Biochemist: The target is a TetR family transcriptional regulator from Pseudomonadota: MARPREFDEDAALDAAMAQFWSHGYEATSVRDLATAMGVTSASLYNAFGDKRALYERVFERYVDRGFRDRVRRFEHHMPPRDAIAAFFDEIIQLAMSDPHRKGCLIVNSAMELAPHDKQFHRVLSRVLKDIEGFFERCVAAGQRDGSIPANLHTADMAKALLASLMGLRVLARVAPQRALLEGAVRPVLAMIGVSTNPKKQRTRRSA

The starting nanobody, numbered sequentially along its chain, is: QVQLQESGGGLVQAGGSLRLSCAASGNILSTSFKGWYRQAPGKEREFVAAILSSGITFYADSVKGRFTISRDNAKNTVYLQMNSLKPEDTAVYYCASNSLRYWGQGTQVTVSS

Computed backbone of the complex, before any changes:
């Protein structure tokens, strides 16, 4: 009575994710996918549908394991300003530990697929709104607790943080150097009151 | 496997000091995110302090100016220096790493009035 084991399907999806993440949608053939997943092309079709359906399954898996998991770990488990800083810190740490410089599947998909695929554009737009929503909630909460300047436009700051995240993920694909990546986000973090200089952090007063 | 081991807890008079240590082993990088959390009886676990891989530090408002987080990369160890302790600081203190993915067993801190 047992059907495909969930952990077998999970392993196959992880293999497919590795292929799409490294090579992109168009450059990844069904044959490459089947080989990486350890199945025949027919089995891939029967279990997951076509390449496009498989890509969407992989994309959802990526978002859940990355962004959604990160939000679950940080939001409400540290002060909201600090949660934003920790979010960017984890992204930089992941970039520094990725020898293949894969970047972010969300950003990569936005560049490759969103202009040409209206259904996938809708999926991406929803995910980007969710990321913006996380930043907006944190900025608003930080303004309420006094850690983030009250004079910042909450929604615009959230959009700036989203744009900084997207840019950081692009830079990580091309030039994953700590000085570049930290420098790219330092001004945005400073806008919300995070000091990145230990000596300055020790002597600064919150406004 | 990944292991975090706290030490340095104990009983101390109000106004006193303690230094907690958390030794990391396994695949935990010495520069990875480290944090201290605490849980008093009947309460939820709460944030105390964190040090990011960038070196930026954060503190809960209730401990600012009294507690200092630091690390020694050579020993793969993170510290929490706790000064001017209050009875309200009584709790089990937990070390966390890798963005709260790994947790230690905890060490008891008791501050008598």
């Amino acid at each position: 009575m047992a059907r495909p084991r969930e952990f077998d399907e999970d392993a196959a999806l992880d293999a497919a994710m590795a292929q799409f993440w490294s090579h992109g949608y168009e450059a990844t053939s069904v044959r490459d996918l089947a080989t990486a997943m350890g199945v025949t092309s027919a089995s891939l079709y029967n279990a997951f549908g076509d390449k496009r359906a498989l890509y969407e399954r992989v994309f959802e898996r990526y978002v859940d394991r990355g962004f959604r998991d990160r939000v679950r770990r940080f939001e409400h488990h540290m002060p909201p300003r600090d949660a934003i800083a920790a979010f960017f810190d984890e992204i930089i740490q992941l970039a520094m530990s990725d020898p293949h410089r894969k970047g972010c599947l969300i950003v990569n998909s936005a560049m490759e697929l969103a202009p040409h695929d209206k259904q996938f554009h809708r999926v991406l737009s929803r995910v980007l709104k969710d990321i913006e929503g996380f930043f907006e909630r944190c900025v608003a909460a930080g303004q309420r607790d006094g850690s983030i300047p009250a004079n910042l436009h909450t929604a615009d700051m959230a959009k700036a943080l989203l744009a900084s995240l997207m840019g950081l993920r692009v830079l990580a694909r091309v030039a994953p150097q700590r000085a570049l990546l930290e420098g790219a986000v330092r001004p945005v973090l400073a806008m919300i009151g995070v000091s990145t200089n230990p000596k300055k952090q020790r002597t600064r007063r919150s406004a | 496997q990944v292991q975090l081991q706290e030490s340095g807890g104990g009983l101390v008079q109000a106004g006193g000091s303690l230094r907690l240590s958390c030794a990391a082993s396994g695949n935990i990088l010495s520069t990875s995110f480290k944090g201290w959390y605490r849980q008093a009886p009947g309460k939820e676990r709460e944030f105390v302090a964190a040090i990011l891989s960038s070196g930026i530090t954060f503190y809960a408002d209730s401990v600012k100016g009294r507690f200092t987080i630091s690390r020694d990369n050579a020993k793969n160890t993170v510290y929490l220096q706790m000064n001017s302790l209050k009875p309200e600081d009584t709790a089990v203190y937990y070390c966390a790493s890798n963005s709260l993915r790994y947790w230690g067993q905890g060490t008891q801190v008791t501050v008598s009035s």

Structural biologist: All structures and binding effects here are predicted by computation, not measured.

Biochemist: The first trial edits the binder at S53G in CDR2 and R101Y in CDR3. What happens?

Structural biologist: The pair is predicted to be strongly deleterious. Serine hydrogen-bonds to target D89 through both backbone and side chain, and glycine keeps only the backbone bond. Tyrosine gives up arginine's salt bridge to target D69 and only grazes target R73. Either loss could matter.

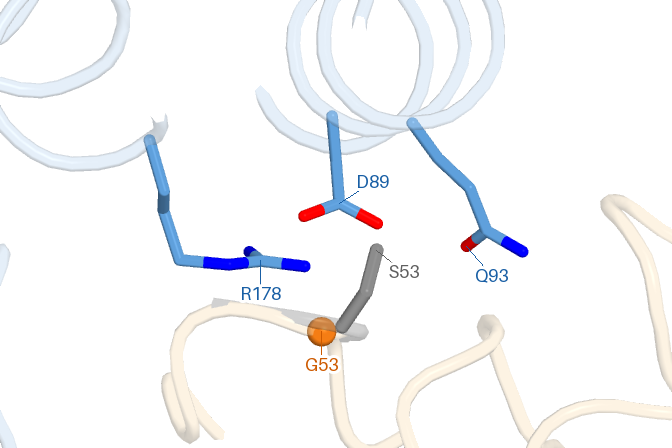
S53G near target D89, Q93 and R178, with the old side chain gray, the new orange and target residues blue. Here and below, any dashes link polar atoms that lie close in one sampled model; the text follows the consensus of the predictions, so the two can differ.

Biochemist: What about S53K with Y59S, both in CDR2?

Structural biologist: This variant is predicted to bind far more weakly. Lysine rests against target Q93 and keeps the backbone bond to D89, but the side-chain bond disappears, so an opposite charge does not guarantee a salt bridge. Binder position 59 makes no lasting contact either way.

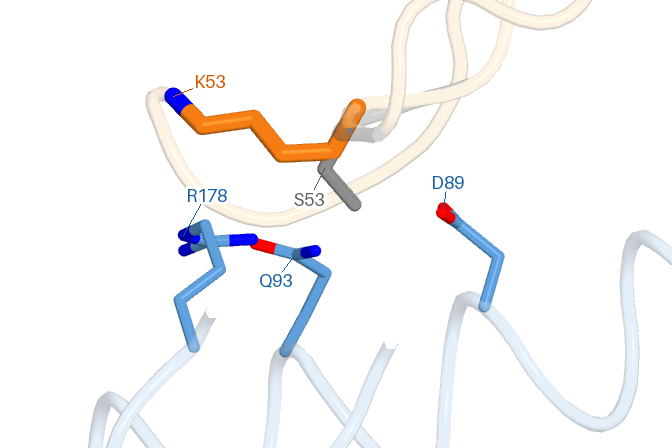
S53K with target D89, Q93 and R178.

Biochemist: And S54D with F58Y, in the same loop?

Structural biologist: Much weaker binding is predicted, with no reliable pose. The S54 backbone bonds to target D89, so aspartate there may be repelled. F58 lies against target D82, A85 and V194, where an added hydroxyl may fit poorly.

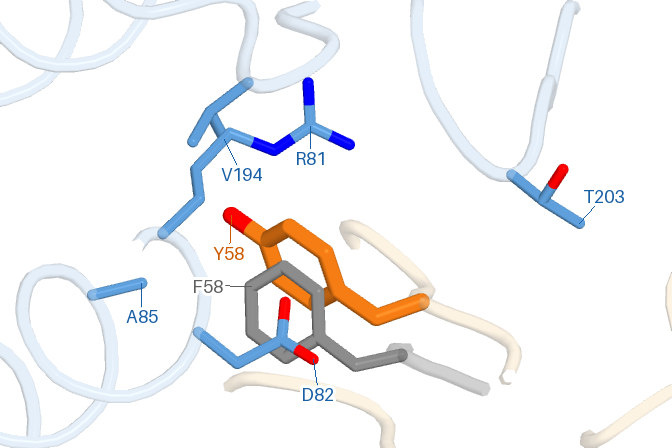
F58Y with target R81, D82, A85, V194 and T203.

Biochemist: How do L52K in CDR2 and S99R in CDR3 fare?

Structural biologist: They are predicted to be highly deleterious, and the binder's placement becomes uncertain. L52 covers target A85, A86 and D89, while S99 touches target F74 and hydrogen-bonds to R73 and E90. Long, charged side chains may be hard to accommodate at either spot.

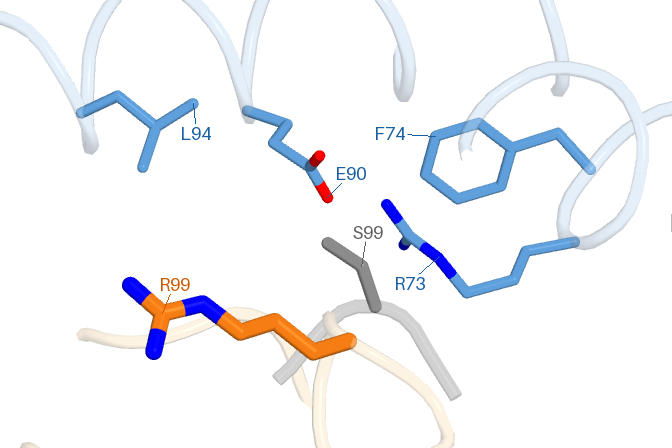
S99R overlaid on the earlier pose, with target R73, F74, E90 and L94.

Biochemist: Suppose L52H is paired with R101Y?

Structural biologist: Predicted binding is again far weaker, without a trustworthy pose. Histidine brings a polar ring to the target's two alanines, and tyrosine cannot replace the salt bridge to D69. Both variants carrying R101Y fare badly, though neither isolates it.

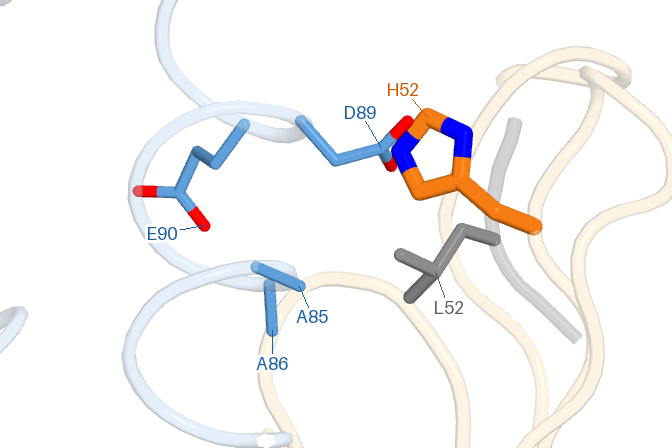
L52H overlaid on the earlier pose, with target A85, A86, D89 and E90.

Biochemist: What comes of S53T with L100K in CDR3?

Structural biologist: The effect is predicted to be severely deleterious, and no dependable pose emerges. Threonine retains a hydroxyl but adds a branch beside target D89. L100 only brushes target R73, H77 and M78, and lysine might bring an unwelcome positive charge near that arginine.

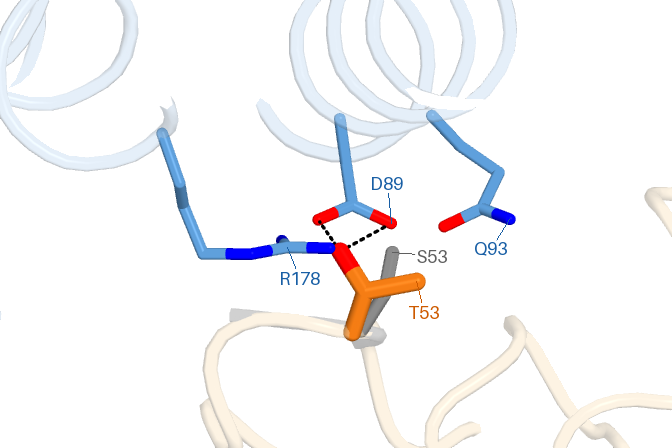
S53T with target D89, Q93 and R178.

Biochemist: Next is T31R in CDR1 with G55D in CDR2.

Structural biologist: This design is predicted to bind more tightly and becomes the running best. Threonine has no stable contact, whereas R31 forms a salt bridge with target E182, bonds to Q93 through its backbone and lies against R178 despite their like charges. Position 55 stays out of contact. Elsewhere, binder S53 settles against Q93 and binder R101 gains a salt bridge to E90. The contacts suggest R31 helps, but the edits are not separated.

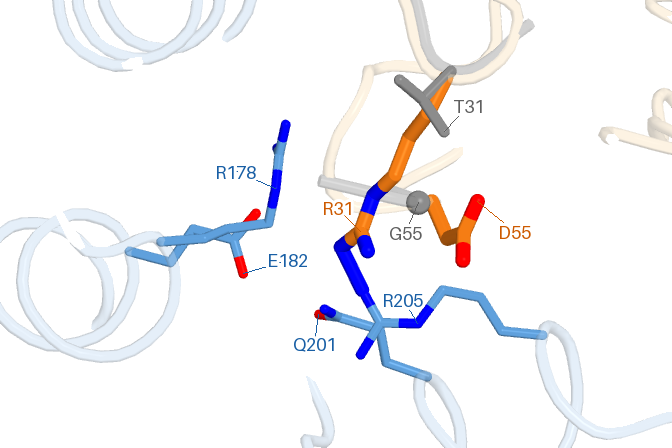
T31R and G55D with target R178, E182, Q201 and R205.

Biochemist: With those carried forward, what do S32L in CDR1 and F58E do?

Structural biologist: They are predicted to weaken binding greatly, leaving the pose unresolved. S32 hardly reaches target Q93, and leucine may crowd the loop. Glutamate would replace the ring on target A85 and V194 with a negative charge beside D82, a plausible source of repulsion.

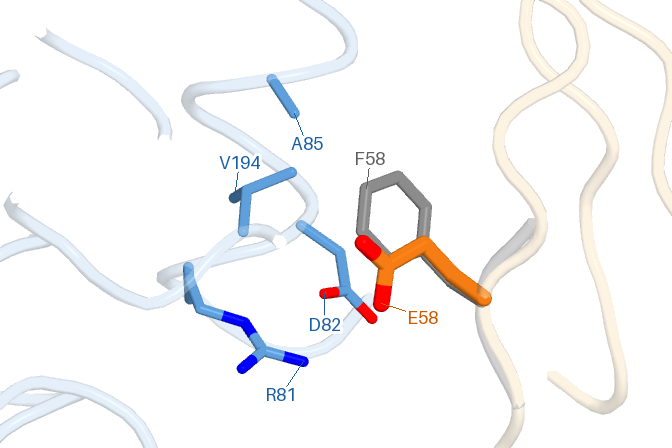
F58E overlaid on the earlier pose, with target R81, D82, A85 and V194.

Biochemist: And I51G with S54T, in CDR2?

Structural biologist: That combination is predicted to be very deleterious. T54 leans on target E182 and loses serine's backbone bond to D89. Position 51 has no lasting target contact before or after, but glycine could remove internal support for the loop.

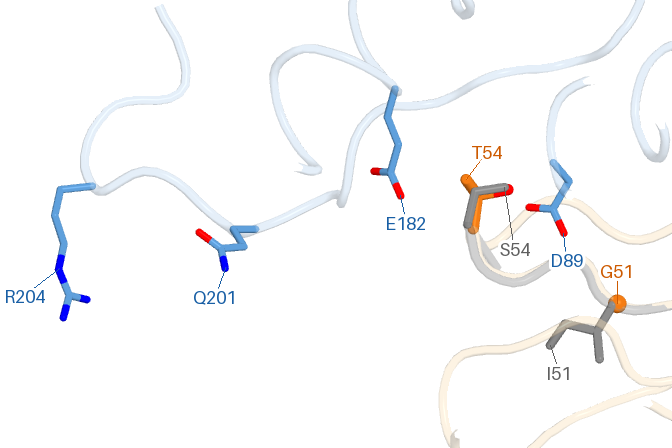
S54T and I51G with target D89, E182, Q201 and R204.

Biochemist: How about S54N with T57W, also in CDR2?

Structural biologist: Weaker binding is predicted. Asparagine loses the backbone bond to target D89, only skimming it and E182. T57 has no regular contact in the running best, and tryptophan scarcely reaches target P198 and Q201. The binder also loses R31's salt bridge to E182 and F58's contact with V194.

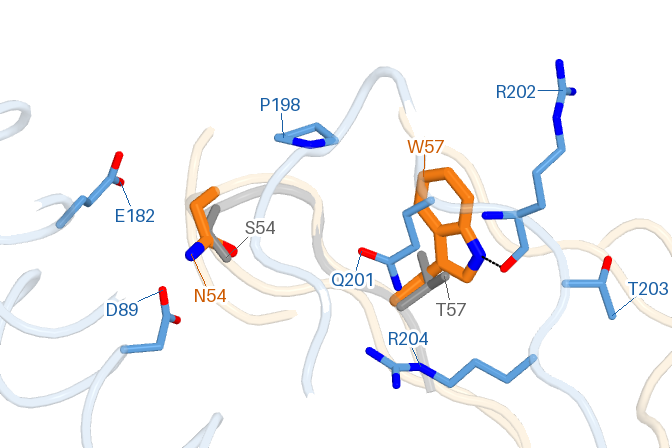
S54N and T57W with target D89, E182, P198, Q201, R202, T203 and R204.

Biochemist: What follows from L29D in CDR1 and S99G?

Structural biologist: These edits are predicted to be beneficial, giving a new running best. Aspartate hydrogen-bonds to target Q93, where leucine has no settled contact. Glycine keeps the backbone bond to target R73 but gives up serine's contacts with F74 and E90. Binder R31 loses its bonds to Q93 and E182, and binder R101 its bridge to D69. With so many losses, the contacts do not fully explain the gain.

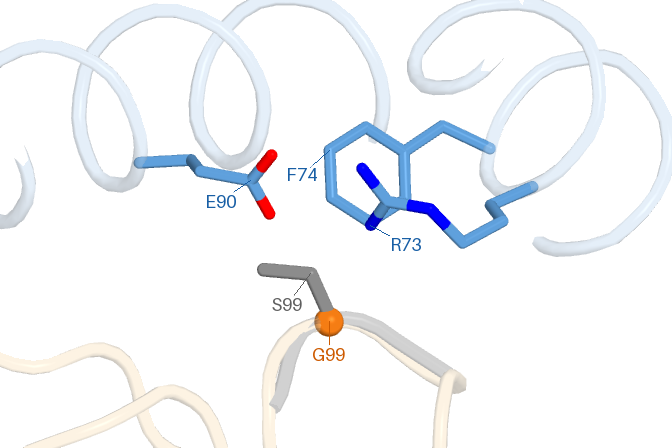
S99G with target R73, F74 and E90.

Biochemist: Building on that design, what about F58L with N98E in CDR3?

Structural biologist: The pair is predicted to be neutral, so the running best stands. Leucine still touches target D82 but lets go of A85 and V194. Position 98 is barely in reach of target R73 with either side chain, and binder S54 picks up contact with E182. A smaller hydrophobic residue seems tolerable at 58.

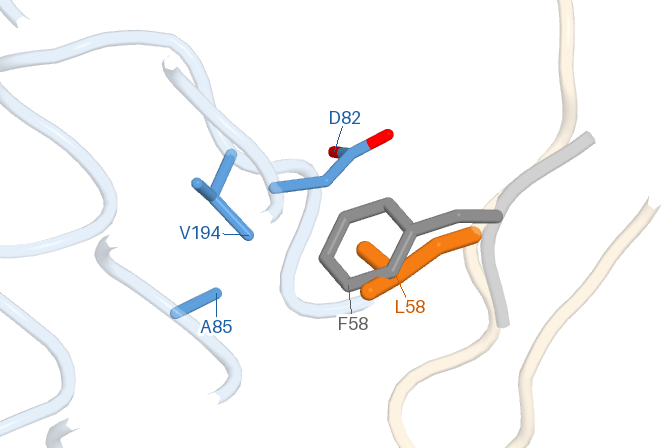
F58L with target D82, A85 and V194.

Biochemist: And L52Y together with S54R?

Structural biologist: Binding is predicted to be much weaker. Tyrosine keeps leucine's contacts and adds a hydrogen bond to the target D82 backbone. R54 forms a salt bridge with target E182 but sits near the like-charged R186. The binder's D29, F33 and S53 gain bonds to R178, D89 and E182 respectively. However, both S53 and position 54 lose their backbone bonds to D89, and binder L100 leaves F74. The new bonds apparently cannot compensate for that disruption.

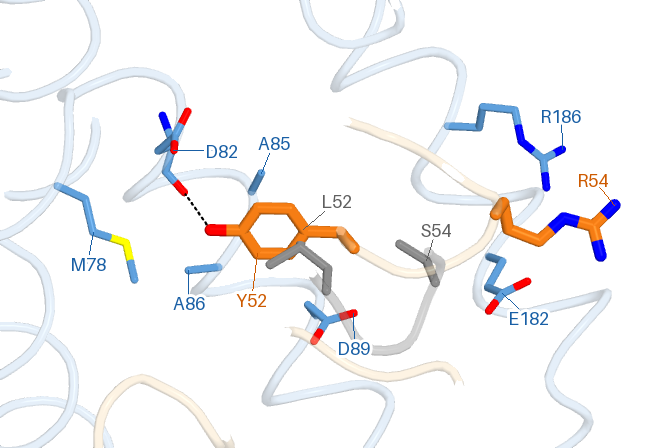
L52Y and S54R with target M78, D82, A85, A86, D89, E182 and R186.

Biochemist: What is the result of R31Q with S53H?

Structural biologist: Predicted binding is essentially unchanged, and neither edit is kept. Glutamine loses the contact with target R178, along with the charge repulsion. Histidine keeps the backbone bond to D89 and still rests on Q93, trading serine's side-chain bonds to both for one to R178. Binder Y37 gains packing on H77, binder K64 approaches the like-charged R81, and binder I56 leaves V194. These changes may roughly cancel.

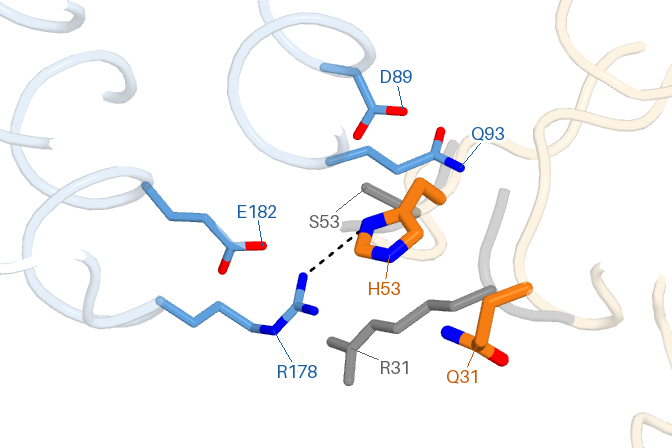
S53H and R31Q with target D89, Q93, R178 and E182.

Biochemist: And R31N with F58L?

Structural biologist: This too is predicted to be neutral and is not carried forward. Asparagine makes only glancing contact with target Q93 and R178, and leucine again holds D82 without A85 or V194. Arginine at 31 seems replaceable in this background, where its salt bridge is already gone.

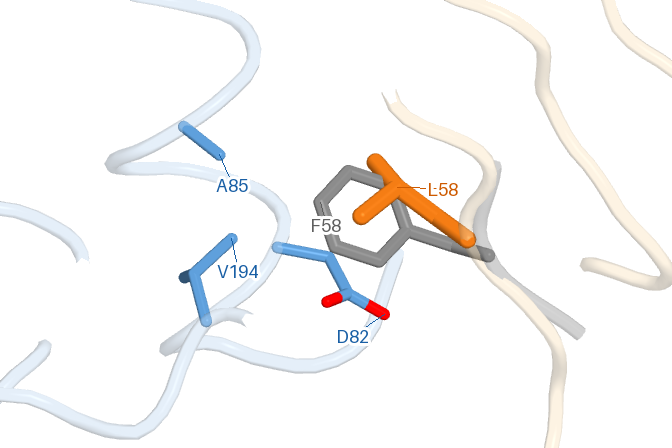
F58L with target D82, A85 and V194.

Biochemist: What do L52V and S53T do together?

Structural biologist: They are predicted to be deleterious. The shorter valine touches target D89 but no longer covers A85 and A86. Threonine preserves both bonds to D89 and lies against D89 and Q93, though its hydrogen bond to Q93 is gone. Binder R31 also separates from R178, and F58 from V194. Reduced hydrophobic packing is a plausible cause.

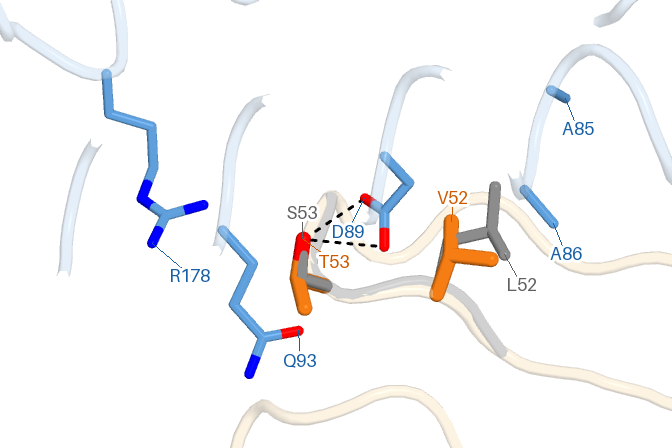
S53T and L52V with target A85, A86, D89, Q93 and R178.

Biochemist: Which design comes out best overall?

Structural biologist: The one carrying L29D, T31R, G55D and S99G. It is predicted to bind more tightly than the start, with a confidently modelled interface: QVQLQESGGGLVQAGGSLRLSCAASGNIDSRSFKGWYRQAPGKEREFVAAILSSDITFYADSVKGRFTISRDNAKNTVYLQMNSLKPEDTAVYYCASNGLRYWGQGTQVTVSS

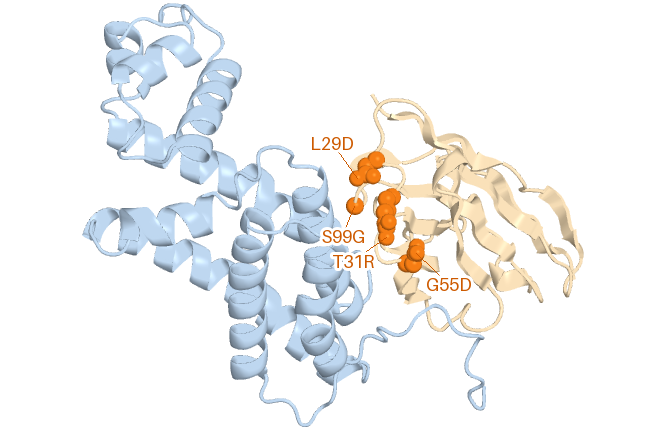
The final complex, with the target pale blue, the binder pale orange and side chains that differ from the start as orange spheres.

Biochemist: So what does this target want from a binder?

Structural biologist: The predictions favor a CDR2 anchored on target D89, with serines at 53 and 54 supplying backbone hydrogen bonds and S53 also bonding through its hydroxyl. Histidine at 53 is tolerated alongside R31Q. They favor leucine at 52 over the target's A85 and A86, and a hydrophobic residue at 58, either phenylalanine or leucine.

Around that core, binder F33 and F47 cover target M78, Y37 bonds to the H77 backbone and I56 meets V194, though these positions go untested. In CDR1, the favored design has aspartate at 29 bonding to target Q93, while 31 accepts several polar residues. In CDR3, it has glycine at 99 bonding to target R73, leucine at 100 on F74 and arginine at 101 paired with E90.

The predictions disfavor replacing L52 or S54, putting tyrosine or glutamate at 58, adding positive charge at 99 or 100, and swapping R101 for tyrosine. Since every trial pairs two edits, these preferences for single positions remain inferences.